# Shaping a minibinder against a bacterial macro domain

The target is a bacterial macro domain-containing protein: MSIKIIQGDITSAAVDAIVNAANPTMLGGGGVDGAIHRAAGPQLLEACRKVPVINGVRCPFGEARITTAGKLPAKFVIHTAGPIYSQSAVPAEVLASSYRNALRLALGNGCKSIALPAISCGVYGYPLDEAAKIAVNVCLEGEFKCLDKIFYLFSEEVANVWLRELNRSM

The starting binder has 85 residues: MTFYGVLYQEDIDGRGYLVIQASDAETGRQLALFVVEFPDDTEAEATRRFAAVLGLTAETPEELARLLARHSVDEVREAAERLRR

The site consists mostly of target loops, and the binder meets it mainly with three strands. Strand 1 runs past the target's Gln87, Ile84 and Tyr124 and leads into a loop that hydrogen-bonds to the backbone of target Leu27. Strand 2 lies against target Thr25 and Phe61. Strand 3 covers a nonpolar patch formed by target Pro24, Val57, Pro60 and Phe61, and joins helix 3 in contacting target Asn55.

All structures and outcomes described here come from computation rather than experiment. Each mutant is built on the best design so far and compared with it.

## The binder's loop and strands 2 and 3

R15D reverses the charge of binder Arg15, a loop residue with no consistent target contact. With R15D, the binder is predicted to grip the target less well. The mutant cannot be placed reliably on the target, so contacts do not explain the loss, though altered electrostatics or loop shape might. Arg15 stays.

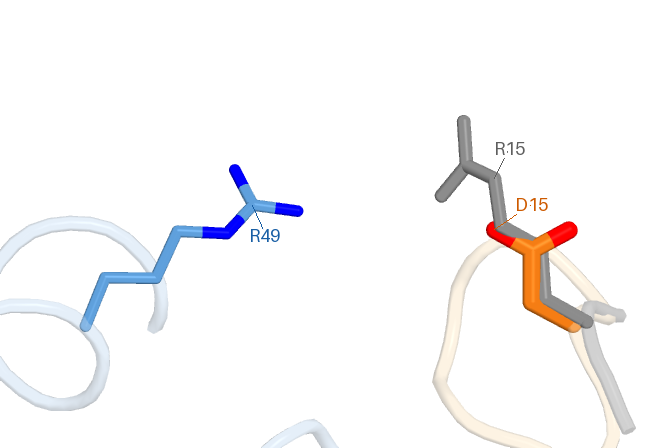
R15D near target Arg49, with the old side chain in gray, the new one in orange and the target in blue. The close-ups each come from a single predicted structure, whose polar contacts are dashed; the text goes by what most predictions agree on, which may be fewer bonds.

V35L lengthens binder Val35 on strand 3, which rests against target Thr25, Gly56 and Val57 and shares a backbone hydrogen bond with Asn55. This mutant is expected to bind more weakly than the best design so far and is dropped. Its bound arrangement is uncertain, but where two backbones approach so closely, there may be too little room for leucine.

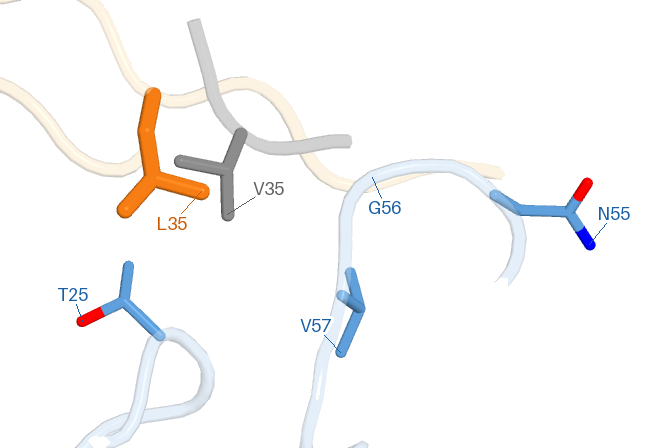
V35L with target Thr25, Asn55, Gly56 and Val57.

Q21A trims binder Gln21, which lies against target Phe61 from strand 2, to a methyl group. The mutant is modelled to be about as good a binder as the best design so far. Alanine still touches Phe61, suggesting that the glutamine amide adds little. With no gain, Gln21 remains.

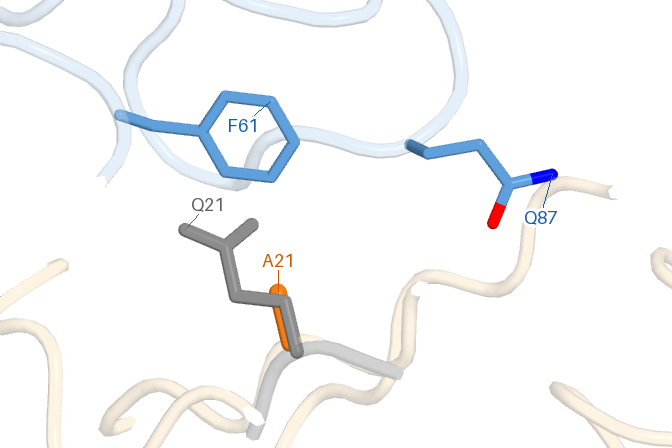
Q21A beside target Phe61 and Gln87.

L33K puts a charge on strand 3, where binder Leu33 nestles among target Pro24, Val57, Pro60 and Phe61. With L33K, predicted binding weakens. No dependable model of the complex emerges. Burying lysine here would probably strip water from its charged tip without offering a partner in return, and Leu33 is kept.

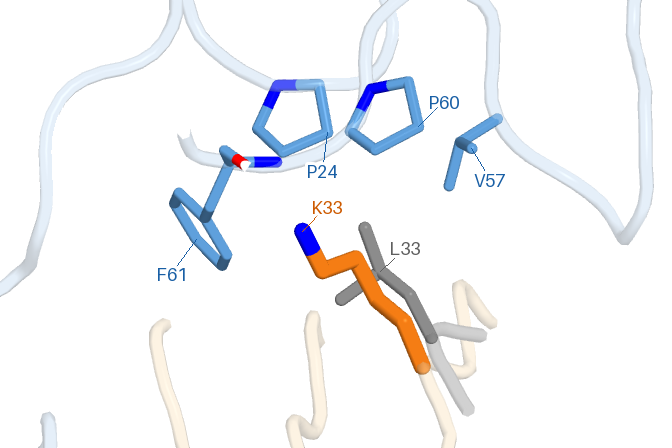
L33K among target Pro24, Val57, Pro60 and Phe61.

Q21I replaces binder Gln21, next to target Phe61, with a branched hydrocarbon. Under Q21I, computed binding is essentially unaffected. Isoleucine contacts Phe61 just as glutamine and alanine do, so the position seems fairly indifferent to size and polarity. Gln21 again stays.

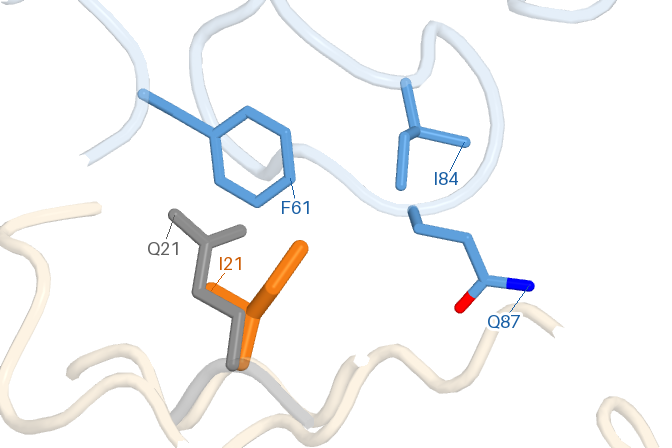
Q21I with target Phe61, Ile84 and Gln87.

## Along the target's Gln87 loop

L7G removes the side chain of binder Leu7, which leans on target Ile84 and Tyr124 from strand 1. With L7G, the binder is predicted to grip the target better, and the substitution is carried forward. Gly7 makes a backbone hydrogen bond to target Gln87. Elsewhere, binder Phe3 loses touch with Gln87, while binder Asp11 and Ile12 lose their contacts with target Leu27. Glycine may let the strand settle closer to the Gln87 loop, though the contacts alone do not show why this outweighs the losses.

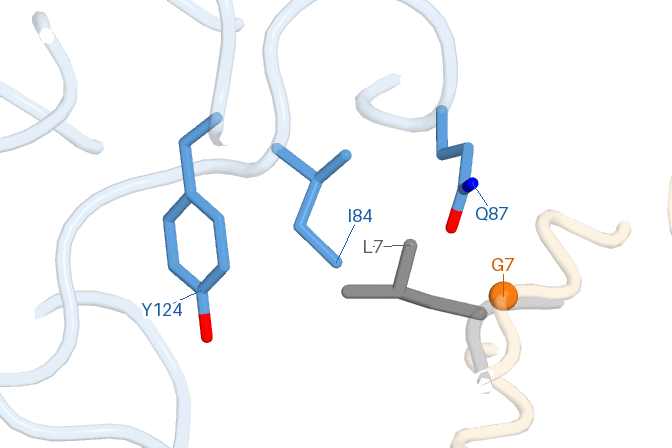
L7G with target Ile84, Gln87 and Tyr124.

S23V exchanges binder Ser23, a small polar residue on strand 2 that only grazes target Ala89, for valine. The mutant is expected to bind far more weakly than the best design so far and is set aside. It has no trustworthy position on the target. The branched side chain may crowd the target loop or the binder's own neighbouring residues: a light contact need not mean there is spare room.

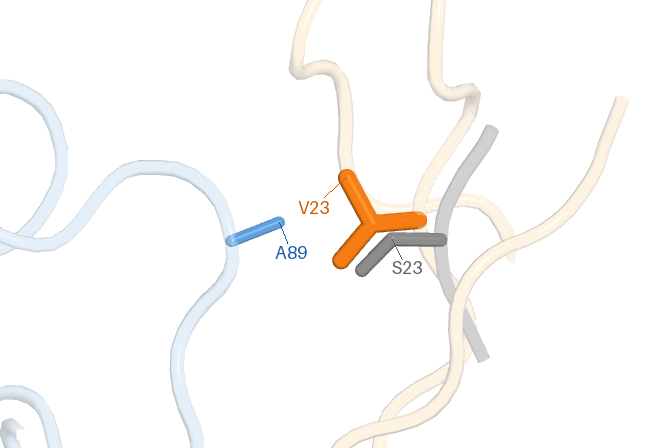
S23V next to target Ala89.

## From the target's Arg49 to its Thr25 and Asn55 loops

D13E adds a methylene group to binder Asp13, a loop residue with no lasting target contact, and preserves its negative charge. The mutant is modelled to be a better binder than the best design so far and takes its place. Glu13 just reaches target Arg49. Binder Asp11 again lies against target Leu27, and binder Ile12 recovers its backbone hydrogen bond to that residue. The longer reach toward a positive charge plausibly helps to seat the whole loop.

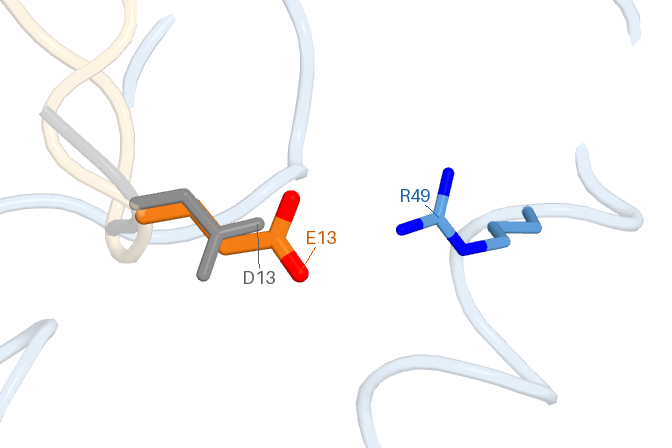
D13E near target Arg49.

V19I enlarges binder Val19, which touches target Phe61 from strand 2, by one carbon. With V19I, predicted binding improves, and the substitution is kept. Ile19 contacts target Pro24 as well as Phe61, and binder Ile12 gains a contact with target Leu45. Isoleucine probably fills a little unused nonpolar space while retaining the beta-branching that suits a strand.

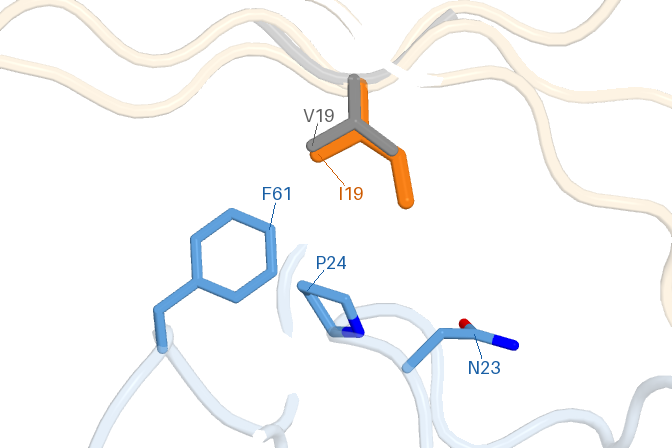
V19I with target Asn23, Pro24 and Phe61.

Y17W installs a larger aromatic group at binder Tyr17, which rests on target Thr25 from strand 2. Under Y17W, computed binding is far worse, so Tyr17 stays. Tryptophan keeps the Thr25 contact and adds one with target Leu27, which leaves the loss unexplained by contacts alone. Its bulk may fit awkwardly where the binder's loop also meets Leu27.

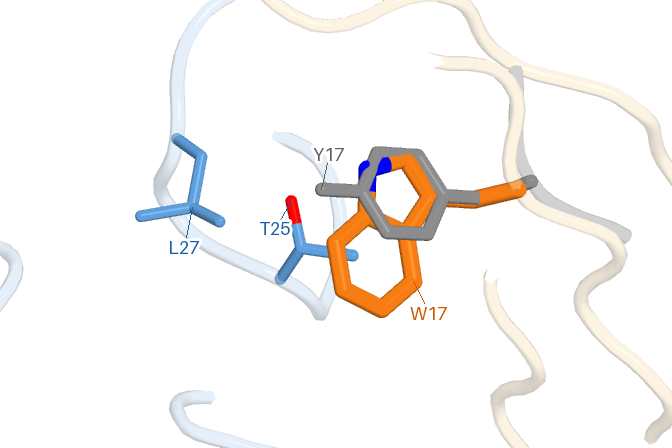
Y17W beside target Thr25 and Leu27.

V35A shrinks binder Val35, which at this stage touches target Gly56 and Val57 but no longer shows its backbone hydrogen bond to Asn55. With V35A, the binder is predicted to hold the target more tightly, and this becomes the best design so far. Ala35 restores that bond and still touches Gly56, while giving up Val57. Together with the leucine result, this suggests that a small side chain lets the two backbones pair.

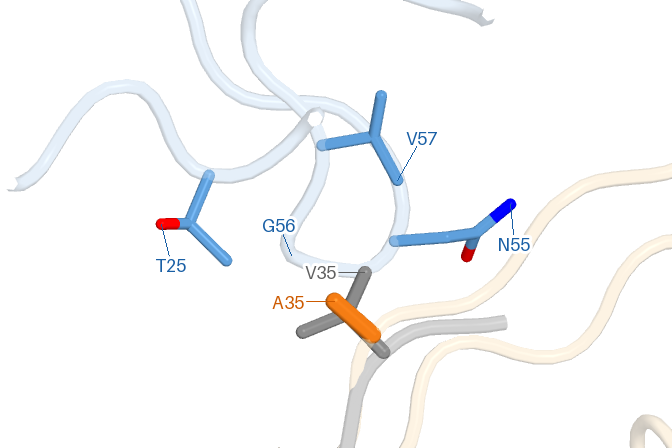
V35A with target Thr25, Asn55, Gly56 and Val57.

Y17L replaces the ring of binder Tyr17, still against target Thr25, with a shorter aliphatic side chain. The mutant is expected to bind far more weakly than the best design so far and is discarded. Leu17 makes no consistent target contact, the binder shifts on the site, and binder Ile12 loses target His37 and Leu45. Since tryptophan also fares badly, tyrosine's particular size and shape probably help to position the binder.

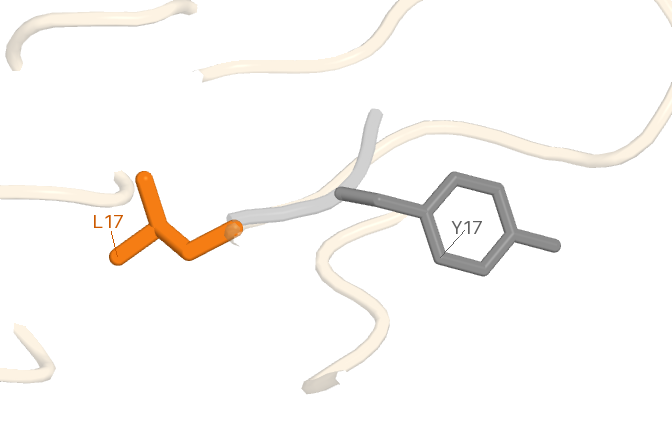
Y17L, with the previous binder superimposed on the mutant's position and no target residue near enough to draw.

## The binder's helices and the start of strand 1

R84N shortens and neutralizes binder Arg84 on helix 3, which lies against target Asn55 and hydrogen-bonds to its backbone. The mutant is modelled to bind about as well as the best design so far. Asn84 keeps no regular contact with the target, so the arginine's interactions appear dispensable, perhaps because water can satisfy the same backbone group. Arg84 is retained.

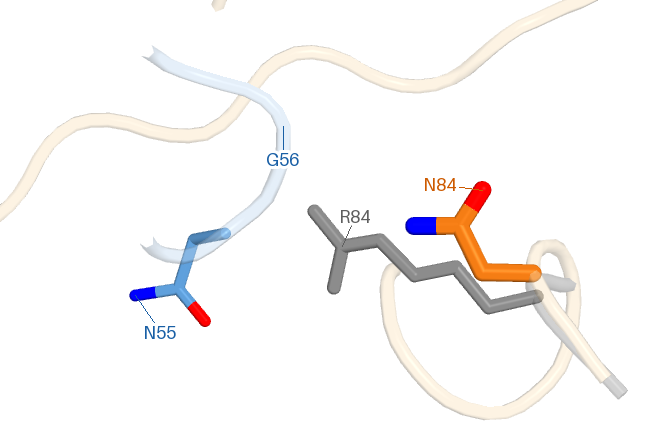
R84N near target Asn55 and Gly56.

A65S adds a hydroxyl to binder Ala65, which brushes target Gln87 from helix 2. With A65S, predicted binding holds steady. Ser65 forms a hydrogen bond to Gln87, but this may only repay the bonds to water that both groups give up. The substitution is not adopted.

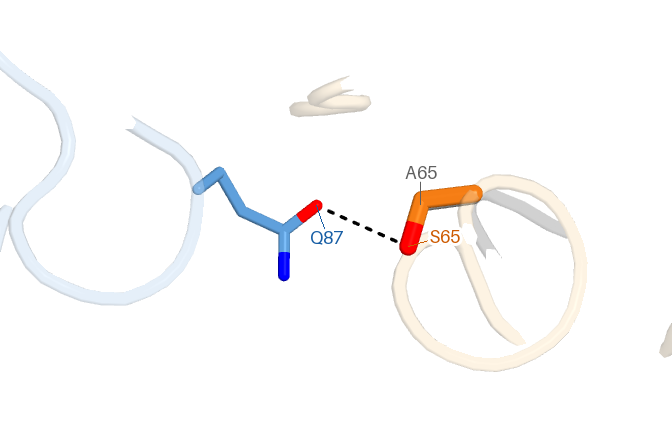
A65S beside target Gln87.

F3Y adds a hydroxyl to binder Phe3 on strand 1, whose ring now lies along target Gln87, Ser88 and Ala89. Under F3Y, computed binding is much the same. Tyrosine touches the same residues, suggesting that the shared ring supplies the contact and the hydroxyl adds little. Phe3 stays.

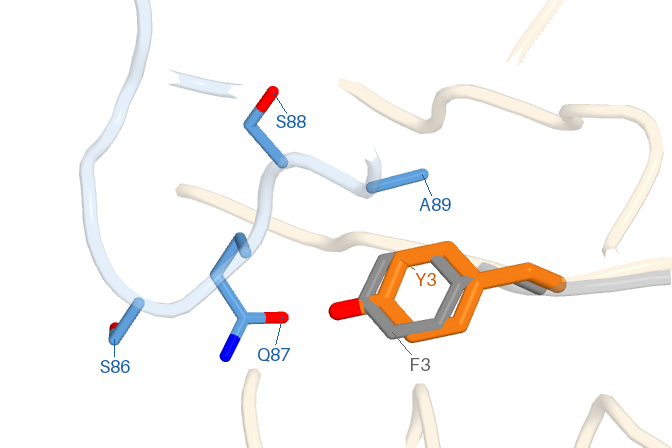
F3Y with target Ser86, Gln87, Ser88 and Ala89.

P61S swaps binder Pro61, a helix 2 residue in marginal contact with target Gln87, for the more flexible serine. With P61S, the binder is predicted to grip the target about as well as before. Ser61 has no persistent target contact, so the proline's light touch probably matters little. Pro61 remains.

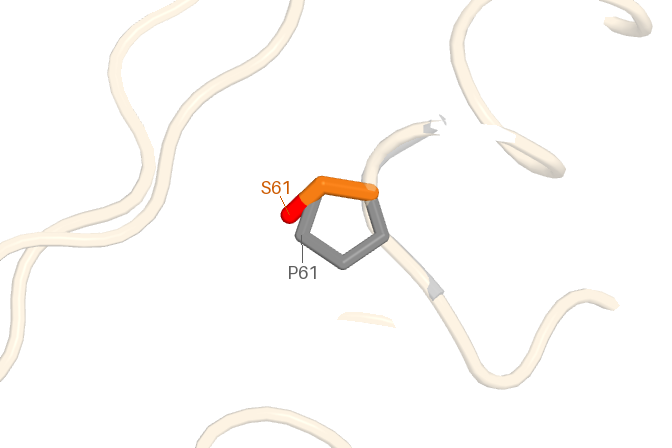
P61S on the binder, with no target residue near enough to draw.

## What this target wants from a binder

The best design overall carries L7G, D13E, V19I and V35A. It is predicted to bind far better than the start, and its interface is modelled with confidence.

Its sequence is: MTFYGVGYQEDIEGRGYLIIQASDAETGRQLALFAVEFPDDTEAEATRRFAAVLGLTAETPEELARLLARHSVDEVREAAERLRR

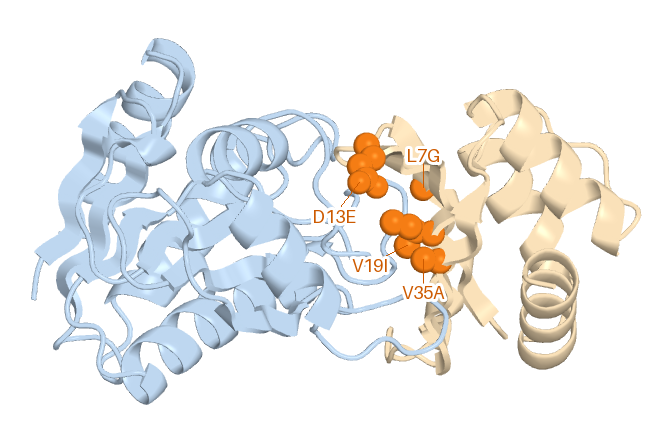
The final complex, with the target in pale blue, the binder in pale orange and side chains that differ from the start as orange spheres.

The predictions favor a nonpolar centre, with binder Ile19 and Leu33 covering the patch around target Pro24 and Phe61, and binder Tyr17 resting on target Thr25. They also favor backbone pairing, between binder Ala35 and target Asn55 and between binder Ile12 and target Leu27. In the final model, Ile12 also contacts target Gly28, His37 and Leu45, and binder Glu13 forms a salt bridge with target Arg49. Glycine is preferred to leucine at binder position 7, although its hydrogen bond to target Gln87 is not among the final contacts. The backbone of binder Val6 bonds to Gln87, as it does at the start.

On the binder, the predictions argue against lysine at 33, extra bulk at 35, valine at 23, aspartate at 15, and either tryptophan or leucine at 17. Positions 3, 21, 61, 65 and 84 tolerate the substitutions tried without benefiting from them. Overall, the models favor side chains sized to fill the nonpolar patch and let the backbones meet, while a side-chain hydrogen bond gained or lost on the binder's helices makes little difference.